User: How can a small helical binder cover a greasy patch of helix while accommodating the charged side chains around it? The target is an HPt domain-containing protein from Bordetella.

Target: MLLDLQTLAELYPDRAGRCQFLRRAVEILRDDRRDLRRALAGRACARAGDLAHRIQGSVAFLTGQPEQAASLLQPLARAIKQGLPPGSQQVQDIAQAHLLALESTIEKTIGELEP

Starting binder: MSRRKKVRKLLKEIAELQKELLEAVEKALPGSSEEEIKKAKDKVYDKFFDEMVDVYEEAKEEQ

This is the structural model for those sequences.
Amino acid sequence: MLLDLQTLAELYPDRAGRCQFLRRAVEILRDDRRDLRRALAGRACARAGDLAHRIQGSVAFLTGQPEQAASLLQPLARAIKQGLPPGSQQVQDIAQAHLLALESTIEKTIGELEP
Amino acid sequence: MSRRKKVRKLLKEIAELQKELLEAVEKALPGSSEEEIKKAKDKVYDKFFDEMVDVYEEAKEEQ
């Protein structure tokens, strides 16, 4: 998944501001992903559902790709609603892997913006 | 003005307010530690990030 760099440049025309925004955005995403993992491990389905919804919105905004964000998080949201049935671990792992990849993309972009 | 243009215009206004508030935090906290300034800035970024996501999602919801 790629960042919506055009929108980011419109919102933060200066490189320093864009870099600072991305640094905080990646920390927020990382914290939410870790919280989701803990909620799933503890089978706290109400909290996991809230976190999955929040993460989907964040991914949609950061990437400008709401359909891709939904394709990633809606299977997990459905599994949560069903009470995390057997076999739902694959859906959880896929979501975690893609969110980690997005975090890595953000870190690379920050590195390119810094001298 | 289209809905998409209104959303982008609002997001830009939010980003400009964020910049102004971040500058004000730097000026209002002379003598504060680097950690205290970072914490204040982080709160500004967190609040404005949530607002931008909300604005983006509301644009999709009102079809």
């Amino acid at each position: 998944m790629l960042l919506d760099l055009q929108t980011l440049a419109e919102l933060y025309p200066d490189r320093a501001g864009r870099c600072q925004f991305l640094r905080r955005a990646v920390e927020i995403l990382r914290d939410d992903r870790r919280d989701l993992r803990r909620a799933l491990a503890g089978r706290a389905c109400a909290r996991a559902g809230d976190l999955a919804h929040r993460i989907q919105g964040s991914v949609a905004f950061l990437t400008g790709q709401p359909e891709q964000a939904a394709s990633l998080l809606q299977p997990l949201a459905r599994a949560i609603k069903q009470g995390l049935p057997p076999g739902s671990q694959q859906v959880q792992d896929i979501a975690q892997a893609h969110l980690l990849a997005l975090e890595s993309t953000i870190e690379k972009t920050i590195g390119e913006l810094e001298p | 003005m289209s809905r998409r243009k209104k959303v982008r215009k609002l997001l830009k206004e939010i980003a400009e307010l964020q910049k102004e508030l971040l500058e004000a935090v730097e000026k209002a906290l002379p003598g504060s530690s680097e950690e205290e300034i970072k914490k204040a800035k982080d709160k500004v970024y967190d609040k404005f990030f949530d607002e931008m996501v909300d604005v983006y999602e509301e644009a999709k919801e009102e079809q």

Model: It has to match nonpolar surfaces closely without burying unpartnered charges. Here the binder's second helix lies across the target's Phe21, Ile28 and Phe61, with Arg24 and Arg54 at the edges, while its first helix meets the target's Glu10, Leu11 and Tyr12. All structures and outcomes are computed predictions, with nothing measured in a lab.

User: What happens with serine in place of the binder's Phe49 and tyrosine in place of Lys60? Phe49 nestles among the target's Phe21, Ala25, Ile28, Ser58, Phe61 and Leu62, and Lys60 touches its Pro66.

Model: This candidate ranks far worse, with no reliable placement. Serine probably leaves a hydrophobic pocket empty, though the tyrosine may contribute. The starting binder remains the template, the design each new candidate builds on and is compared with.

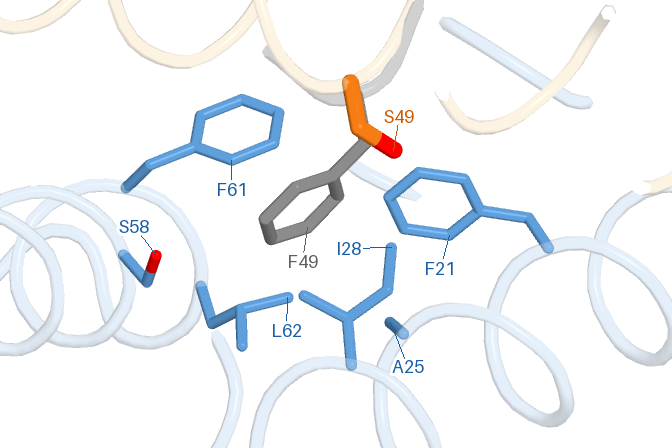
Serine in place of Phe49, overlaid on the earlier pose near target Phe21, Ile28 and Phe61, with the old side chain gray, the new orange and target residues blue. The close-ups each come from a single predicted structure, whose polar contacts are dashed; the text follows the consensus of the predictions, so the two can differ.

User: And asparagine in place of Asp42, which forms a salt bridge with target Arg24, plus histidine in place of Met52, which rests against target Phe61?

Model: The pair comes out far behind in the prediction, and its binding mode is uncertain. Polar histidine may suit Phe61 poorly, but the lost charge cannot be excluded.

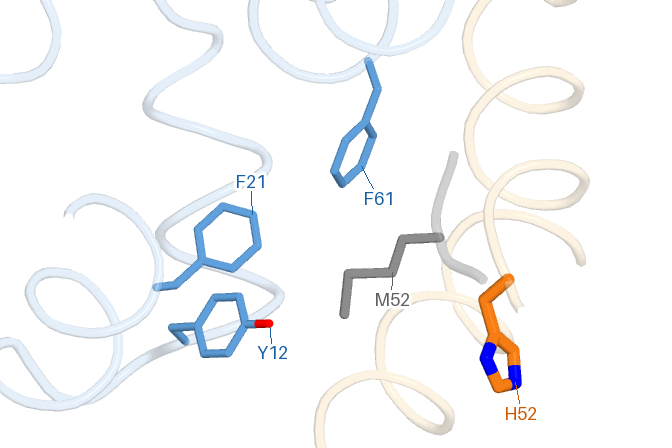
Histidine in place of Met52, overlaid on the earlier pose near target Tyr12, Phe21 and Phe61.

User: What about leucine in place of Arg8 and serine in place of Tyr56? The arginine hydrogen-bonds to target Thr7 and pairs with Glu10; the tyrosine covers target Ala60 and Phe61.

Model: Predicted affinity rises, making this the template. Leu8 and the binder's Lys12 now lie against target Glu10, while Ser56 only grazes Phe61. Since polar and aromatic contacts are lost, the gain has no obvious explanation.

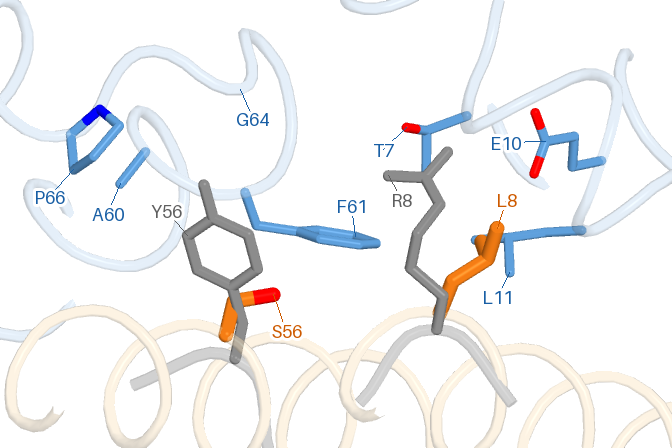
Leucine in place of Arg8 and serine in place of Tyr56, with target Thr7, Glu10, Ala60 and Phe61.

User: How about glutamate in place of Gln18, which hydrogen-bonds to target Tyr12, and alanine in place of Glu51, which has no lasting contact?

Model: The candidate ranks better, and both substitutions carry forward. Glu18 keeps the bond and also leans against Tyr12; Ala51 stays clear of the target. A carboxylate may accept the tyrosine's hydrogen bond more strongly, or alanine may steady the helix.

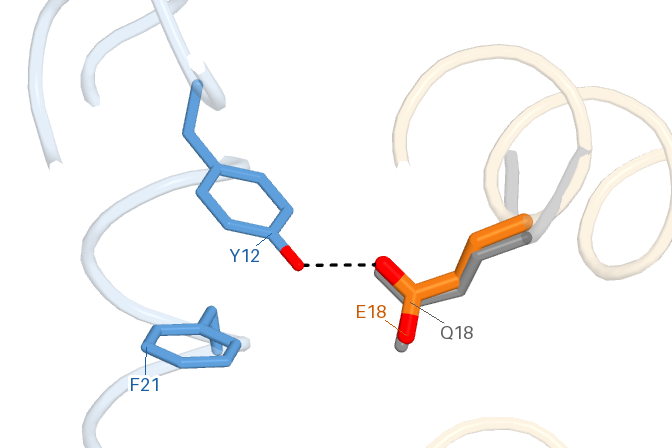
Glutamate in place of Gln18, with target Tyr12 and Phe21.

User: Suppose we put proline in place of Asp46, which pairs with target Arg24 and touches Ile28, and leucine in place of Val53, which sits over target Gly57 and Phe61?

Model: That is predicted to be strongly deleterious. Pro46 loses the salt bridge, Leu53 meets target Ser58 and Phe61, and the binder's Phe49 loses touch with Leu62. Proline likely distorts the helix, and leucine may crowd a close fit.

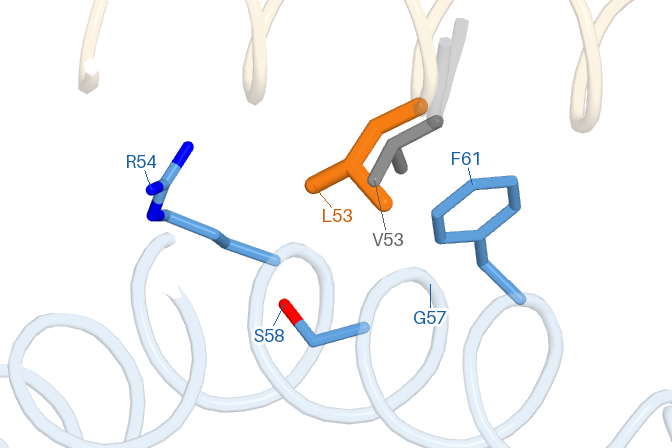
Leucine in place of Val53, with target Gly57, Ser58 and Phe61.

User: What of glutamate in place of both Leu8 and Asp42? Leu8 skims target Thr7, Glu10 and Leu11; Asp42 pairs with target Arg24, near Glu27.

Model: Predicted affinity falls sharply. The binder shifts, Glu8 sits near target Glu10, and Glu42 hardly reaches Arg24. The binder's Lys12 also loses a salt bridge with Glu10. Repulsion and lost charge pairs are plausible causes.

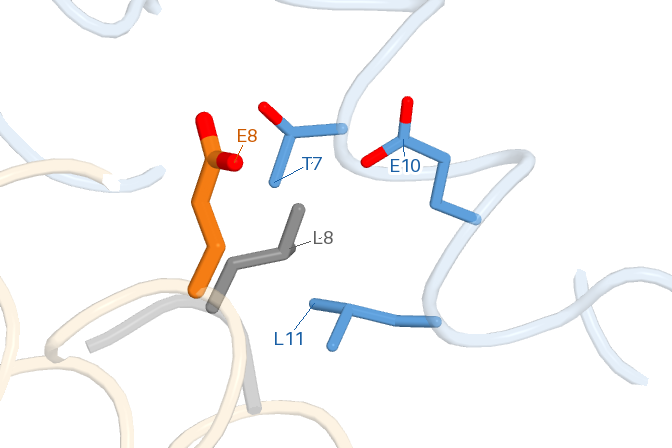
Glutamate in place of Leu8, with target Thr7, Glu10 and Leu11.

User: And serine in place of Val53, over target Gly57 and Phe61, with methionine in place of Lys60, beside target Pro66?

Model: It ranks worse. Ser53 hydrogen-bonds to target Ser58 but leaves Phe61, Met60 reaches target Pro66 and Ala70, and the binder's Asp42 loses its salt bridge. The new contacts perhaps cannot repay the loss of valine's nonpolar fit.

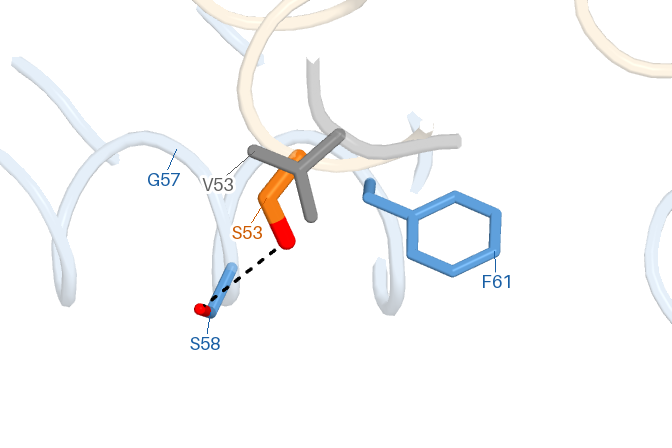
Serine in place of Val53, with target Gly57, Ser58 and Phe61.

User: How does tryptophan in place of Leu8, which brushes the target around Glu10, fare alongside methionine in place of Lys38, which has no stable contact?

Model: They come out far behind in the prediction. Trp8 lies against target Glu10, the binder's Lys12 loses that partner, and Met38 stays off the target. The bulky ring may displace the lysine.

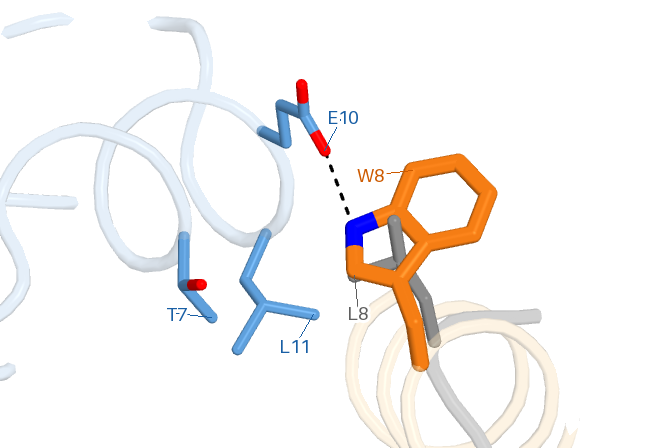
Tryptophan in place of Leu8, with target Thr7, Glu10 and Leu11.

User: What about lysine in place of the binder's Leu11, which meets the target's own Leu11, and glutamine in place of Val53, over target Gly57 and Phe61?

Model: Predicted affinity drops steeply, and no dependable complex emerges. Both substitutions put polar groups into nonpolar contacts, so either could be responsible.

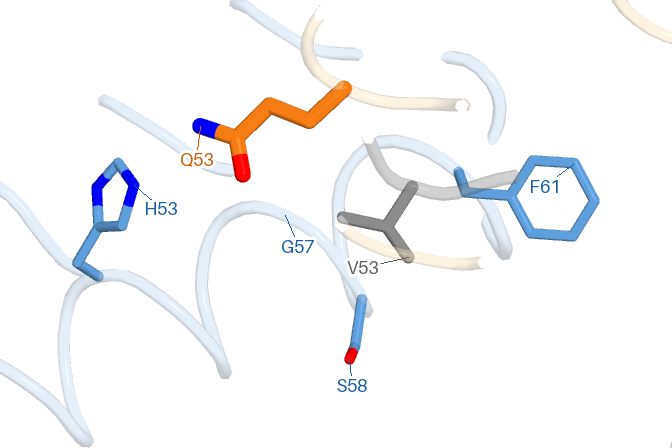
Glutamine in place of Val53, with target Gly57, Ser58 and Phe61.

User: Consider asparagine in place of Asp42, between target Arg24 and Glu27, and methionine in place of Tyr45, which contacts target Gln20, Phe21 and Arg24.

Model: This combination is predicted to be beneficial and becomes the template. Asn42 still touches Arg24, without the salt bridge or a like charge near Glu27. Met45 fits against Gln20 and Arg24, perhaps helped by its flexibility. Since Asn42 is tolerated here, His52 looks the likelier cause of the earlier loss.

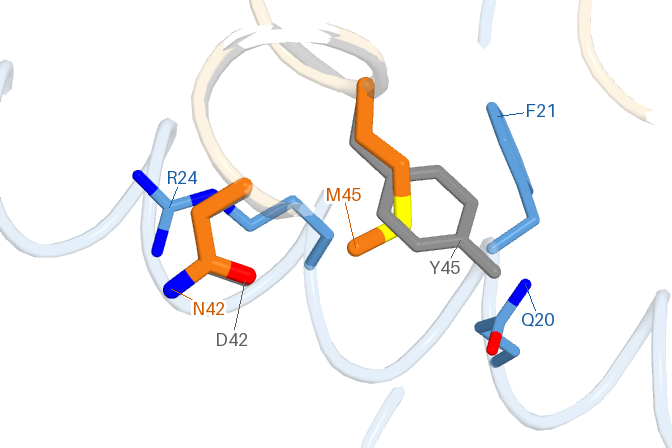
Methionine in place of Tyr45 and asparagine in place of Asp42, with target Gln20, Phe21 and Arg24.

User: And tyrosine in place of Lys41, which grazes target Gln20, with leucine in place of Met45, against target Gln20 and Arg24?

Model: The candidate ranks far worse. Tyr41 gains a hydrogen bond to Gln20 and Leu45 keeps methionine's partners, so the contacts do not account for the drop.

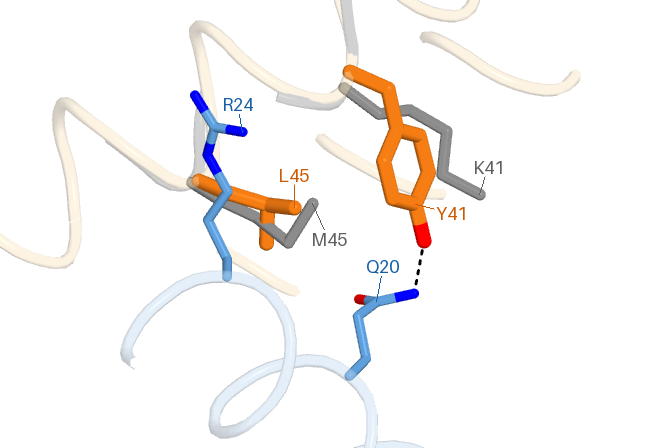
Leucine in place of Met45 and tyrosine in place of Lys41, with target Gln20 and Arg24.

User: What follows from valine in place of Arg4, which has no regular partner, and methionine in place of Glu18, hydrogen-bonded to target Tyr12?

Model: The effect is predicted to be severely deleterious, leaving the binder's position unresolved. Methionine cannot reproduce the carboxylate's hydrogen bond, a likely cost, though valine could also weaken the helix.

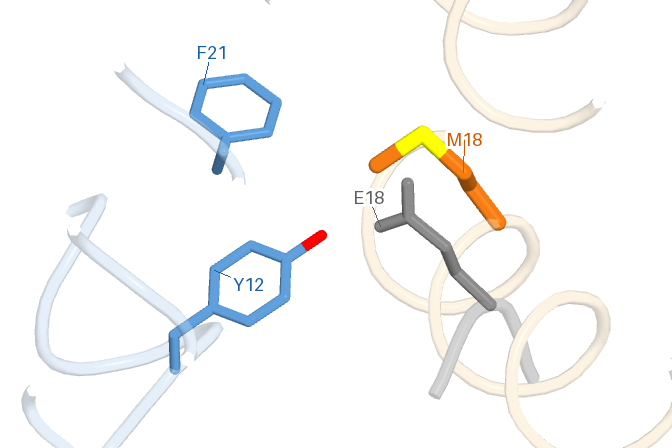
Methionine in place of Glu18, with target Tyr12 and Phe21.

User: Take valine in place of Leu22 and leucine in place of Lys41, both skimming target Gln20, plus leucine in place of Phe49, in the hydrophobic pocket, and glutamate in place of Asp50, paired with target Arg54.

Model: Together they fall far behind in the prediction, without a trustworthy pose. Leucine may underfill the pocket, as serine presumably does, but no substitution is isolated.

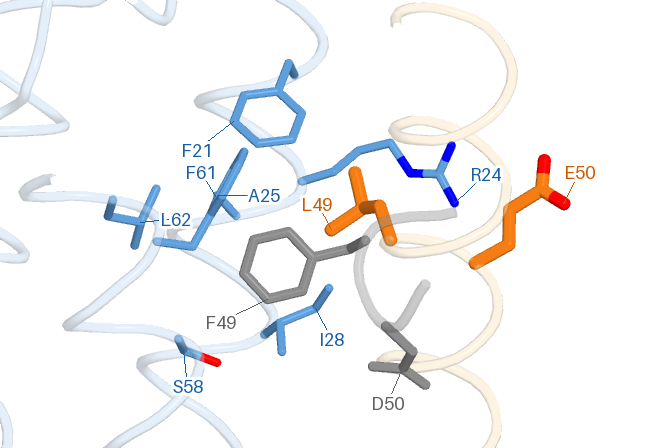
Leucine in place of Phe49 and glutamate in place of Asp50, with target Phe21, Ile28, Phe61 and Leu62.

User: How about methionine in place of the binder's Leu11, against target Leu11, and glutamate in place of Asn42, against target Arg24?

Model: Predicted affinity falls a long way. Met11 additionally reaches target Phe61, and Glu42 pairs with Arg24 but approaches target Glu27. Repulsion may contribute, although Asp42 had the same neighbour, so the contacts leave this largely unexplained.

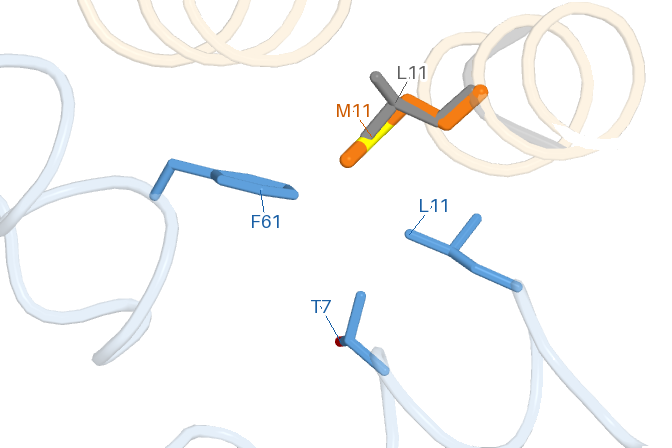
Methionine in place of binder Leu11, with target Thr7, Leu11 and Phe61.

User: What about isoleucine in place of Arg4, arginine in place of Glu18, glycine in place of Asp46 and leucine in place of Glu57? Arg4 has no steady partner; the others meet target Tyr12, Arg24 with Ile28, and Gly57, respectively.

Model: This ranks far worse, and the modelled arrangement is unreliable. Removing the carboxylates that face Tyr12 and Arg24 could explain it, as could glycine loosening the helix.

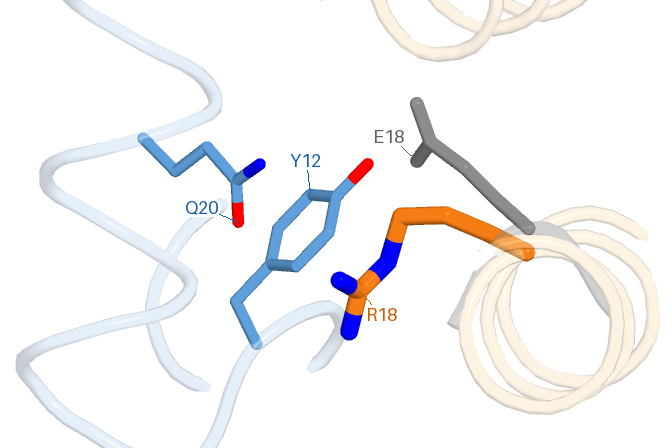
Arginine in place of Glu18, with target Tyr12 and Gln20.

User: And histidine in place of Leu8, glutamate in place of Asn42, tyrosine in place of Val53 and methionine in place of Ser56? Leu8 skims the target around Glu10, Asn42 touches its Arg24, Val53 its Gly57, and both Val53 and Ser56 its Phe61.

Model: The set is predicted to be highly deleterious, with no convincing placement. Tyrosine may be too large where the helices approach closely, though any of these substitutions could contribute.

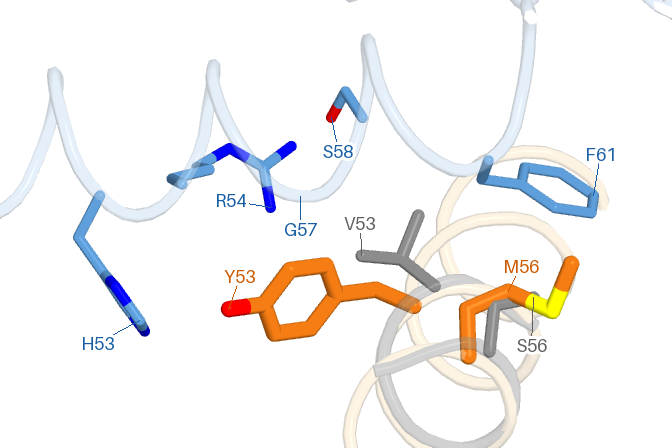
Tyrosine in place of Val53 and methionine in place of Ser56, overlaid on the earlier pose near target Gly57, Ser58 and Phe61.

User: What about alanine in place of Pro30, tyrosine in place of Ser56, methionine in place of Glu57 and valine in place of Lys60? Pro30 lies in a loop off the interface; the others touch target Phe61, Gly57 and Pro66, respectively.

Model: The candidate comes out ahead in the prediction and becomes the template. Tyr56 again covers target Ala60 and Phe61, Met57 and Val60 keep their predecessors' partners, and Ala30 stays off the target. Nonpolar side chains plausibly suit this uncharged stretch better than charged ones, though the credit cannot be divided.

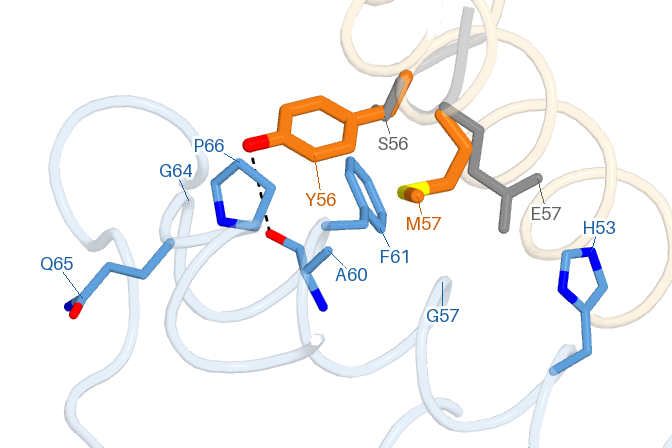
Tyrosine in place of Ser56 and methionine in place of Glu57, with target Gly57, Ala60, Phe61 and Pro66.

User: Which design is best overall?

Model: That last candidate, which ranks far better than the start and has a confidently predicted interface. It carries Leu8, Glu18, Ala30, Asn42, Met45, Ala51, Met57 and Val60, with the original Tyr56 restored.

Final binder: MSRRKKVLKLLKEIAELEKELLEAVEKALAGSSEEEIKKAKNKVMDKFFDAMVDVYMEAVEEQ

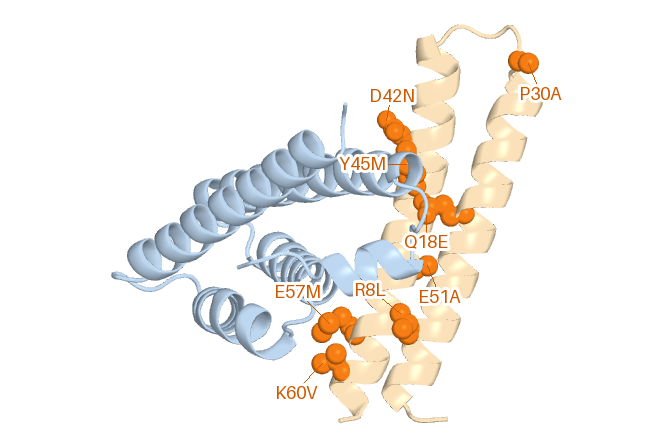
The final complex, with the target pale blue, the binder pale orange and side chains differing from the start as orange spheres.

User: So what does this target want from a binder?

Model: Substitutions always come in groups here, so single positions remain inferences. The predictions favor a nonpolar core: the binder's Phe49 in the pocket lined by target Phe21, Ile28 and Leu62, with Met52 and compact Val53 against target Phe61. The binder's Tyr56, Met57 and Val60 extend it toward target Pro66, although serine is tolerated at 56. Binder Leu11 meets target Leu11, and Met45 lies along target Gln20 and Arg24.

Around the rim, they favor the binder's Lys12 by target Glu10, Glu18 by target Tyr12, Asp46 by target Arg24 and Asp50 by target Arg54, with neutral Leu8 and Asn42.

They disfavor candidates that shrink Phe49, make binder position 53 larger or polar, put polar groups at 11 or 52, glutamate or bulky rings at 8, glutamate at 42, or proline or glycine at 46, or remove the hydrogen-bond acceptor at 18. Extra contacts alone do not ensure a better prediction.